Designing a minibinder against a G5 domain-containing protein

Target sequence: MAEPIPFAAVSVDDANLDVGQNVISTAGAEGTKVTTWAVTTVDGVETGRTVVTTTTSVAPVDQVTSVGTRVPPPPAPEPAPVADGGGCDSNYSGPCVPIASDVDCAGGSGNGPAYVAGPVFVVGSDIYDLDRDGDGVACD

Starting binder sequence: DNYFYYMLNQYRNVFLRVRERYAEIYKEEGIPDSISERVVSELMKEYEEKLKKGEMPSLGEAYSRAQELHIEAIKEWQASQ

Backbone model:
Amino acid sequence: MAEPIPFAAVSVDDANLDVGQNVISTAGAEGTKVTTWAVTTVDGVETGRTVVTTTTSVAPVDQVTSVGTRVPPPPAPEPAPVADGGGCDSNYSGPCVPIASDVDCAGGSGNGPAYVAGPVFVVGSDIYDLDRDGDGVACD
Amino acid sequence: DNYFYYMLNQYRNVFLRVRERYAEIYKEEGIPDSISERVVSELMKEYEEKLKKGEMPSLGEAYSRAQELHIEAIKEWQASQ
Repeated sequence: MAEPIPFAAVSVDDANLDVGQNVISTAGAEGTKVTTWAVTTVDGVETGRTVVTTTTSVAPVDQVTSVGTRVPPPPAPEPAPVADGGGCDSNYSGPCVPIASDVDCAGGSGNGPAYVAGPVFVVGSDIYDLDRDGDGVACD
Repeated sequence: DNYFYYMLNQYRNVFLRVRERYAEIYKEEGIPDSISERVVSELMKEYEEKLKKGEMPSLGEAYSRAQELHIEAIKEWQASQ
């Protein structure tokens, strides 16, 4: 007698999927178990049965769902389009140094995209390399 | 690096889960534990090589690959009996 072996539905975390995304990566397939019985009859009427063997003729394949665990980074604050919009870099003091991909001294040889007129005082890290002589005062 | 060993451990946990999923079938068929242990060892070797090549299969893919190897091992045992 052949009977189905049910497959399980399992979930596996996937760091390459965002939280809230679920993808079935493997379809499930049931297996088959075959049981052989010894049957006892009296006058053509069944009076009992015992199991002789049980074997798995086809092993089941579980359904696999990939469950996303990647937390997207929060959106970066959008830089102010104008330096007076409160987007001043805290590494500098005096004039507002805008937060940009690069900042150069106004009237210098840099190509921007943003500029600041000096003198600018370095109070943190000189991330835009404005203080080329290292004396703590840039664009002077 | 730490991420290399972190991913190996994640794959190992998946392979042990799959081994446990098929453990009852191994017991019923009389398949020695050494065979299912070998399947886990082969998977770990395969996935370590993938990581060294810069490949990083998902844990879901690893689960499915482990299922394939256990099913194959069960079939090979049955054919040898």

All structures and binding outcomes here are computed predictions, not measurements.

1. Q: Binder loop residue M56 has no stable target contact, while Y63 in helix 3 rests on target V10, V12 and V64 and hydrogen-bonds to D62. Classify the predicted effect of M56->S + Y63->F on binding as increased, decreased or unchanged.

A: Increased, and this variant becomes the baseline. S56 makes no stable contact either, and F63 keeps only target V10 and V64. The contacts do not explain the gain, and neither change can be credited alone.

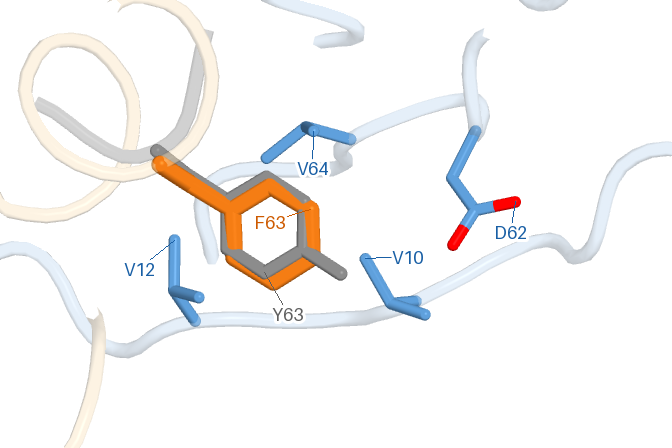
Binder Y63->F beside target V10, V12, D62 and V64, with the old side chain gray, the new one orange and target residues blue. Throughout, dashed lines are the polar contacts of just the one model drawn; some don't hold up in repeat predictions, and the text doesn't count them.

2. Q: In binder helix 1, R21 forms a salt bridge with target D62, and I25 lies against target T56 and P60. In your opinion, does R21->A + I25->V push predicted affinity up or down?

A: Sharply down, so the baseline stays. The variant cannot be placed reliably on the target. Removing a charge pair while shortening a nonpolar side chain may leave helix 1 too little grip.

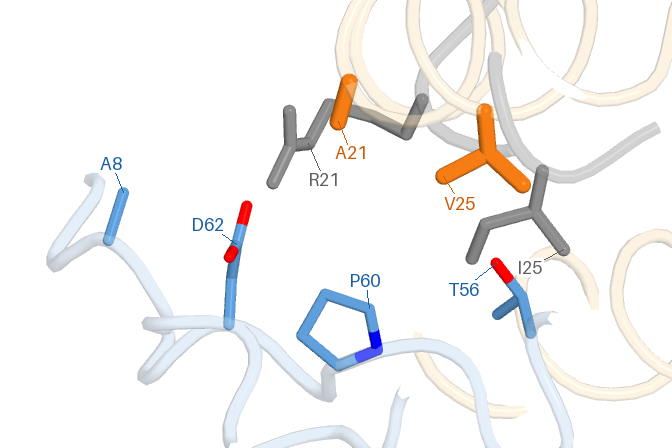
Binder R21->A + I25->V with target A8, T56, P60 and D62.

3. Q: Binder Q67 in helix 3 touches target V61 and D62 and hydrogen-bonds to the D62 backbone. Is the modelled interaction likely to be reinforced by Q67->R?

A: No, likely badly undermined, and the change is dropped. No trustworthy bound arrangement emerges. Perhaps the long, charged arginine cannot fit where glutamine does.

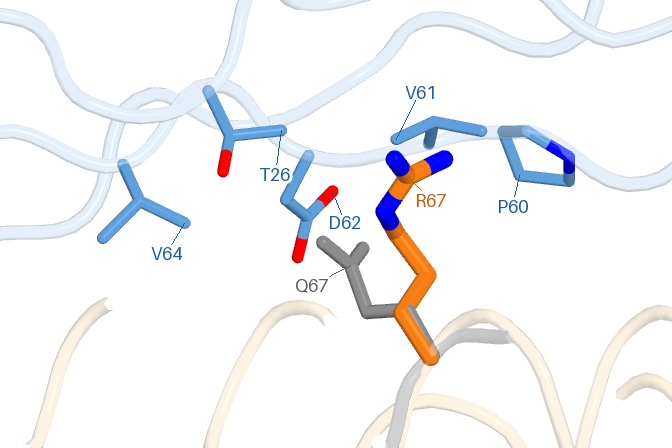
Binder Q67->R, overlaid on the earlier design's pose, with target T26, P60, V61, D62 and V64.

4. Q: In binder helix 3, G60 grazes target V12, S25, V64 and S66, and Q78 hydrogen-bonds to the target T56 backbone. Describe the predicted binding of G60->A + Q78->R compared with the baseline.

A: It is predicted to bind more weakly and is set aside. A60 grazes the same residues, while R78 keeps the hydrogen bond and reaches target S57. These contacts offer no clear reason for the decline.

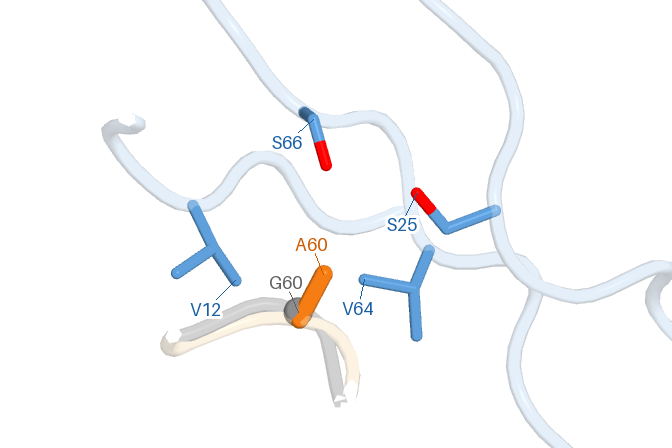
Binder G60->A with target V12, S25, V64 and S66.

5. Q: Binder loop residue S58 only brushes target D14. Does S58->L give better predicted affinity than the baseline has?

A: Yes, better, and it is carried forward. L58 settles against target L17, V23 and S66. Binder Y3 and the L59 backbone gain hydrogen bonds to target N16 and D14 respectively, although binder Q67 leaves target V61. Leucine probably covers a largely nonpolar patch that serine is too small and polar to use.

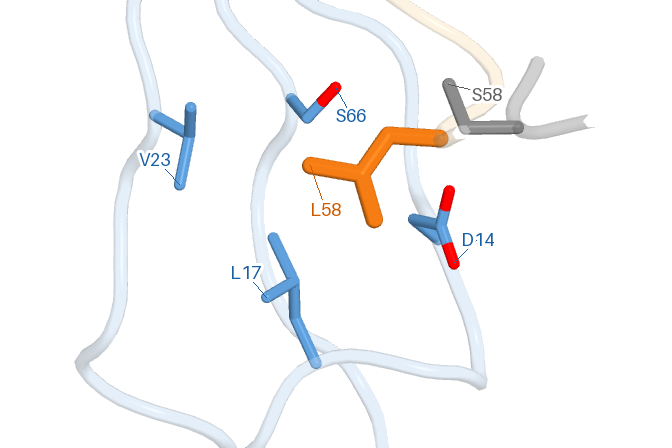
Binder S58->L with target D14, L17, V23 and S66.

6. Q: In binder helix 3, F63 now touches target V10, V12 and V64, while H70 has no lasting target contact. Classify the predicted effect of F63->Y + H70->F on binding as increased, decreased or unchanged.

A: Increased, and both changes enter the baseline. Y63 covers the same valines, and F70 has no lasting contact either. Binder L58, S64 and I71 gain contacts with target D14, S25 and A59 respectively, while binder L59 and E61 lose theirs with target V12 and S25. The benefit may come from a subtle reseating, attributable to neither change alone.

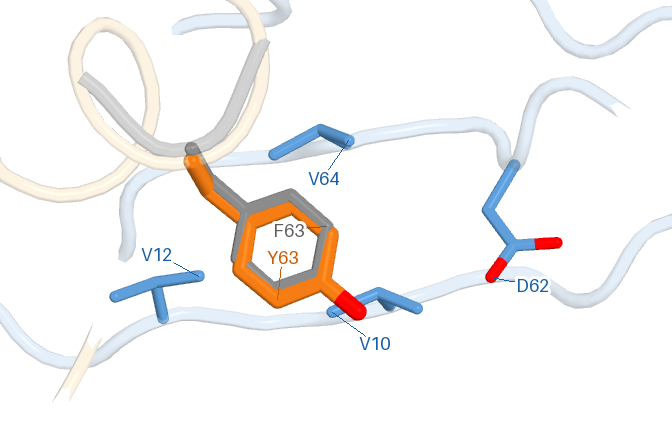
Binder F63->Y with target V10, V12, D62 and V64.

7. Q: Binder E42 in helix 2 has no stable target contact, and loop residue L58 sits against target D14, L17, V23 and S66. Would you expect E42->K + L58->S to push affinity up or down?

A: Far down in the prediction, so neither is kept. K42 finds no target partner, S58 merely skims target D14, and the hydrogen bonds from binder Y3 and L59 disappear. This mirrors step 5 and suggests that losing leucine is the main cost, though K42 may contribute.

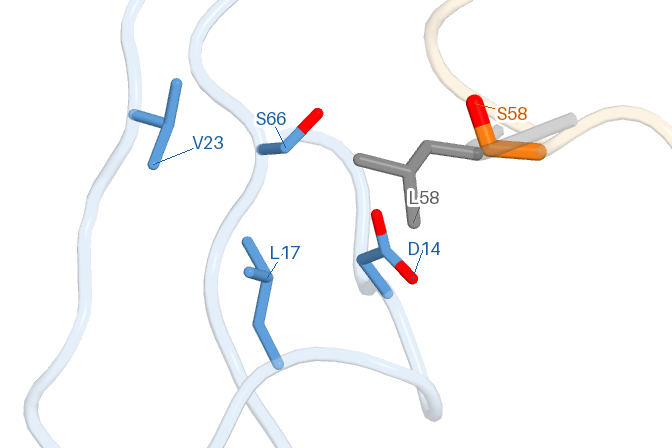
Binder L58->S with target D14, L17, V23 and S66.

8. Q: Binder R21 in helix 1 pairs with target D62, and loop residue L58 covers target D14, L17, V23 and S66. Is the modelled interaction likely to be reinforced by R21->Q + L58->M?

A: No, likely severely undermined, and the baseline holds. Q21 offers target D62 a hydrogen bond in place of the salt bridge, and M58 retains only target L17 and V23. Binder G60 and S64 lose hydrogen bonds to target S25. The missing charge, a looser loop fit or both could be responsible.

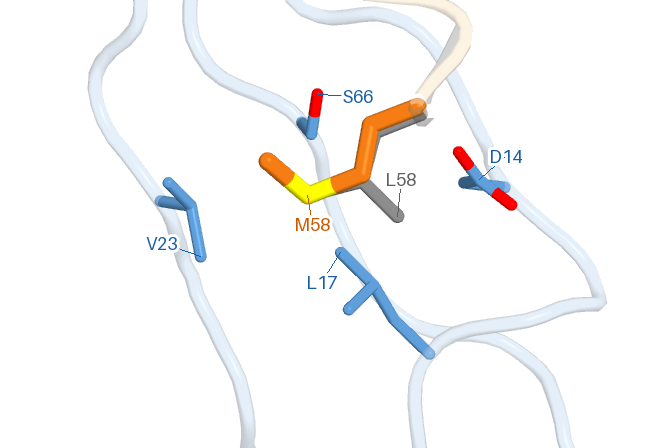
Binder L58->M with target D14, L17, V23 and S66.

9. Q: Binder L58 covers that same patch, while L59 in helix 3 touches target D14 and hydrogen-bonds to it through its own backbone. Describe the predicted binding of L58->Y + L59->N compared with the baseline.

A: It is predicted to bind much as the baseline does and is not adopted. Y58 keeps target D14, L17 and V23 but loses S66. N59 preserves the D14 contacts, touches target V12 and hydrogen-bonds to the D13 backbone. An aromatic ring seems acceptable on the patch, at least alongside N59.

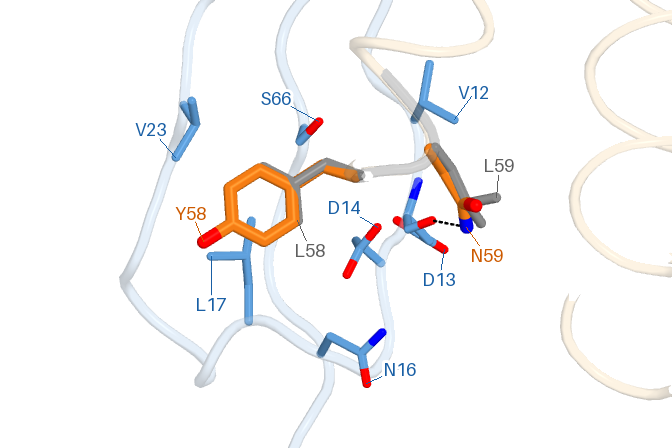
Binder L58->Y + L59->N with target V12, D13, D14, L17, V23 and S66.

10. Q: Binder E28 in helix 1 forms a salt bridge with target K33 and leans on T54. Does E28->D give better predicted affinity than the baseline has?

A: No, about equal, so E28 stays. The shorter D28 loses both contacts, while binder Y26 and E29 pick up new ones with target T56. The salt bridge appears dispensable, or its neighbours make up for it.

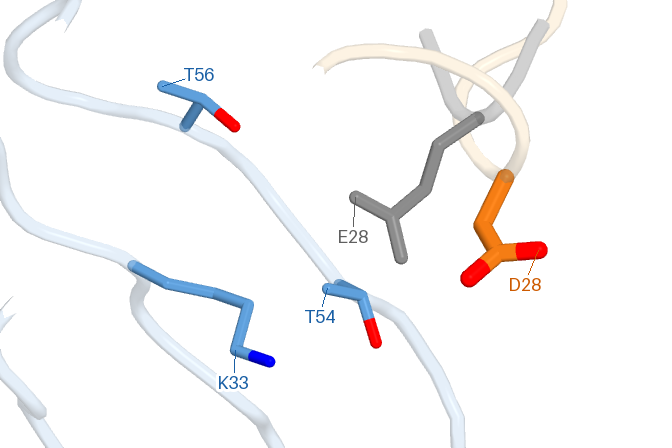
Binder E28->D with target K33, T54 and T56.

11. Q: Binder Y22 in helix 1 and Q67 in helix 3 hydrogen-bond to the backbones of target P60 and D62 respectively. Classify the predicted effect of Y22->F + Q67->M on binding as increased, decreased or unchanged.

A: Essentially unchanged, and the baseline stays. Both hydrogen bonds go: F22 hardly reaches target P60, while M67 lies against target T26, D62 and V64. Methionine's broader packing may offset the lost polar contacts.

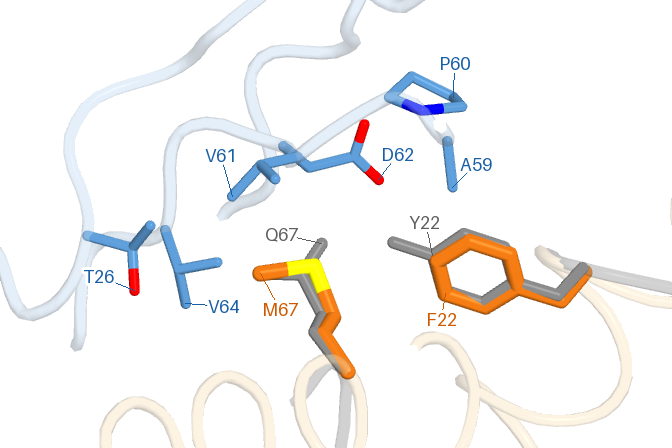
Binder Y22->F + Q67->M with target T26, P60, D62 and V64.

12. Q: Binder R21 in helix 1 pairs with target D62, and Q78 in helix 3 hydrogen-bonds to target T55 and the T56 backbone. In your view, does R21->K + Q78->R push predicted affinity up or down?

A: Steeply down, and both are discarded. K21 keeps the salt bridge, and R78 bonds to the backbones of target T56 and S57. However, binder I25 loses target P60 and binder E29 loses target T55. Helix 1 may sit less well even with the charge pair intact.

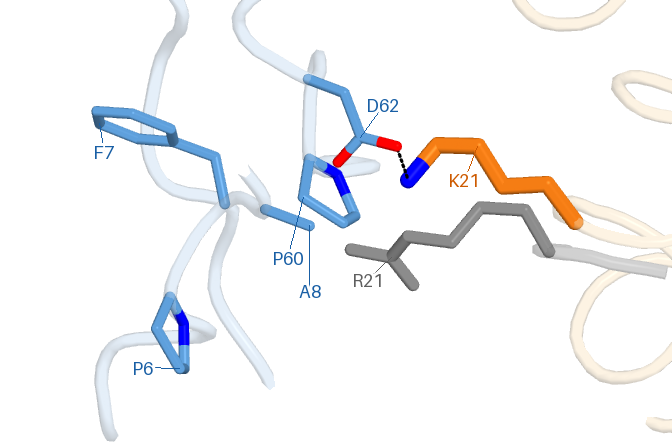
Binder R21->K with target P6, F7, A8, P60 and D62.

13. Q: Binder R21 both presses against target D62 and pairs with its charge, while I71 in helix 3 touches target A59. Is the modelled interaction likely to be reinforced by R21->K + I71->L?

A: No, likely undermined, so the baseline remains. L71 touches target A59 and V61, while K21 keeps the salt bridge without the close packing. Together with step 12, this suggests that lysine cannot match arginine's broad, flat end group, although neither step isolates that change.

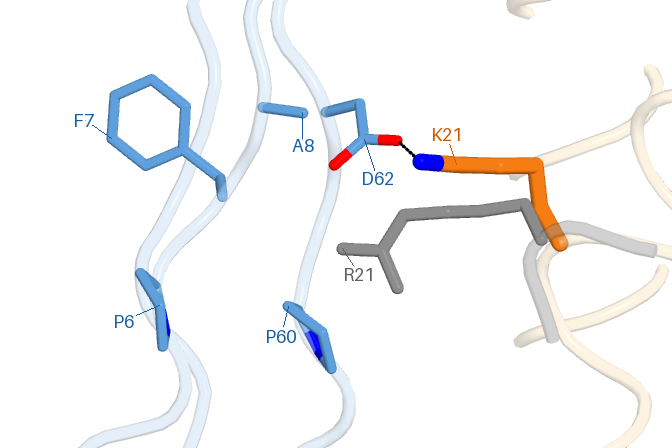
Binder R21->K near target P6, F7, A8, P60 and D62.

14. Q: Binder I25 in helix 1 rests on target T56 and P60. Describe the predicted binding of I25->Q compared with the baseline.

A: It is predicted to bind about equally, and I25 is retained. Q25 touches target I5 and P60 and hydrogen-bonds to T56, amid gains and losses elsewhere. A polar side chain probably suits this spot because threonine offers a hydroxyl as well as nonpolar surface.

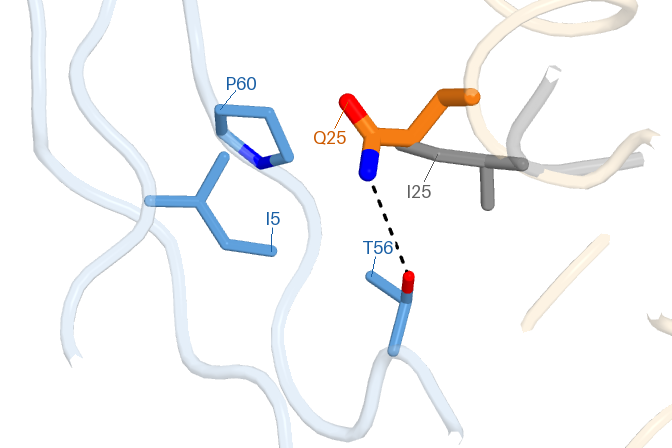
Binder I25->Q with target I5, T56 and P60.

15. Q: In binder helix 1, Y6 grazes target A15, and E29 lies against target T55, hydrogen-bonding to it and to the T56 backbone. Does Y6->R + E29->M give better predicted affinity than the baseline has?

A: No, about equal, and neither is carried forward. R6 has no stable target contact, and M29 rests on target T56. Binder E28 now hydrogen-bonds to that threonine, which may compensate for the bonds lost with E29.

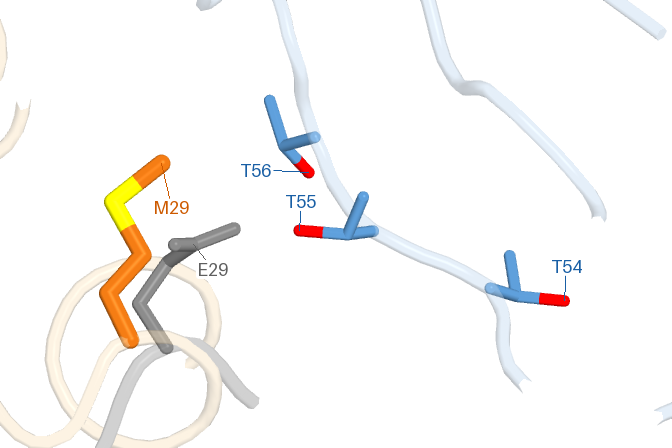
Binder E29->M with target T54, T55 and T56.

16. Q: In the baseline, binder E29 still hydrogen-bonds to target T55 and the T56 backbone. Classify the predicted effect of E29->R on binding as increased, decreased or unchanged.

A: Greatly decreased, and the change is rejected. The variant's placement is too uncertain to assign contacts. Since methionine is tolerated in step 15, arginine's positive charge or bulk is a likelier cause than the loss of glutamate itself.

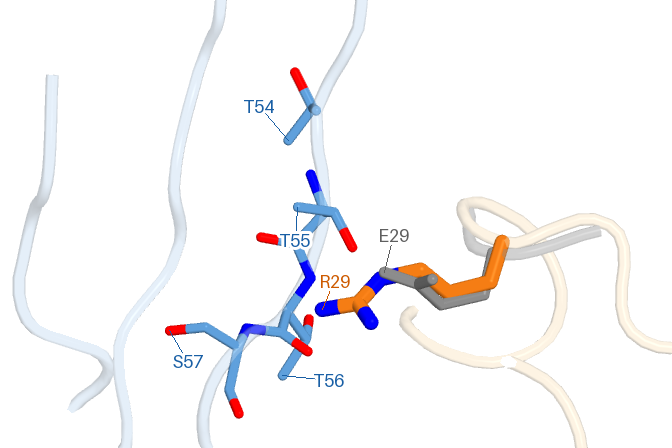
Binder E29->R, overlaid on the earlier design's pose, with target T54, T55, T56 and S57.

17. Q: Binder E28 in helix 1 pairs with target K33 and touches T54. Would you expect E28->V to push affinity up or down?

A: Neither direction, the prediction suggests, so the baseline stands. V28 only skims target T54, and binder E29 gains a hydrogen bond to target T56. As in step 10, the salt bridge seems to add little, perhaps because water competes for these charges.

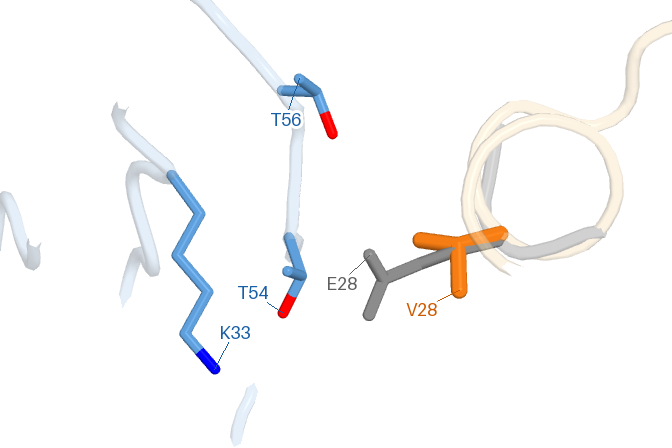
Binder E28->V with target K33, T54 and T56.

18. Q: Binder M7 in helix 1 makes glancing contact with target N16. Is the modelled interaction likely to be reinforced by M7->K?

A: No, likely left as is, and M7 stays. K7 touches target N16 just as lightly, so the position is probably too peripheral for the added charge to matter.

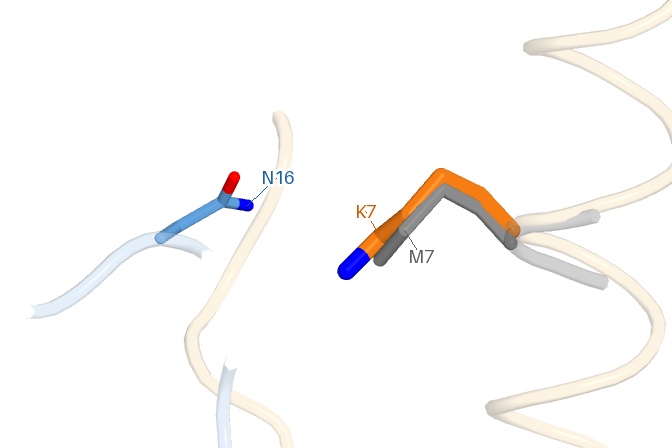
Binder M7->K with target N16.

19. Q: In binder helix 1, R21 forms its salt bridge with target D62, and I25 touches target T56 and P60. Describe the predicted binding of R21->N + I25->M compared with the baseline.

A: It is predicted to bind more weakly and is not kept. N21 scarcely reaches target D62, while M25 contacts target T56, A59 and P60. The extra packing apparently cannot make up for a short, neutral residue at position 21.

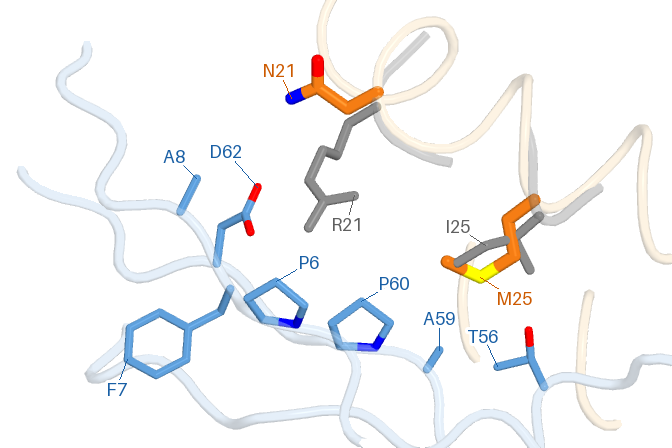
Binder R21->N + I25->M with target T56, A59, P60 and D62.

The best design overall is the baseline from step 6, predicted to bind far better than the start. It carries M56->S + S58->L + H70->F, with position 63 back to tyrosine, and its interface is modelled with confidence.

Final binder sequence: DNYFYYMLNQYRNVFLRVRERYAEIYKEEGIPDSISERVVSELMKEYEEKLKKGESPLLGEAYSRAQELFIEAIKEWQASQ

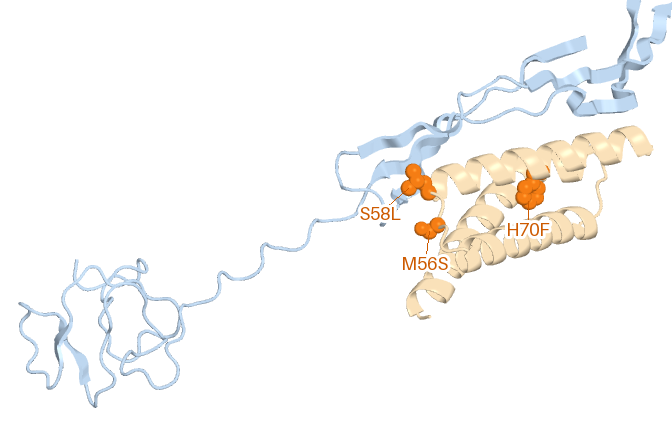
The final complex, with the target pale blue, the binder pale orange and side chains that differ from the start as orange spheres.

Against this target, the predictions favor a sizeable hydrophobic side chain at binder position 58, covering target L17 and V23. Leucine there is the only change shown to help by itself. They also favor an aromatic ring at binder 63 over target V10, V12 and V64, and arginine at binder 21 against target D62. Every variant lacking that arginine fares worse, though each also carries a second change. Binder R17, L59, G60 and S64 add hydrogen bonds whose individual worth is untested.

The predictions are more lenient at binder 7, 25 and 28, where lysine, glutamine, and aspartate or valine respectively make little difference. Binder 29 and 67 accept either their original hydrogen-bonding side chains or, in paired changes, methionine. The predictions argue against arginine at either of those positions, serine at 58 and replacing R21, even with lysine. With less certainty, they also favor keeping glycine at 60 and glutamine at 78.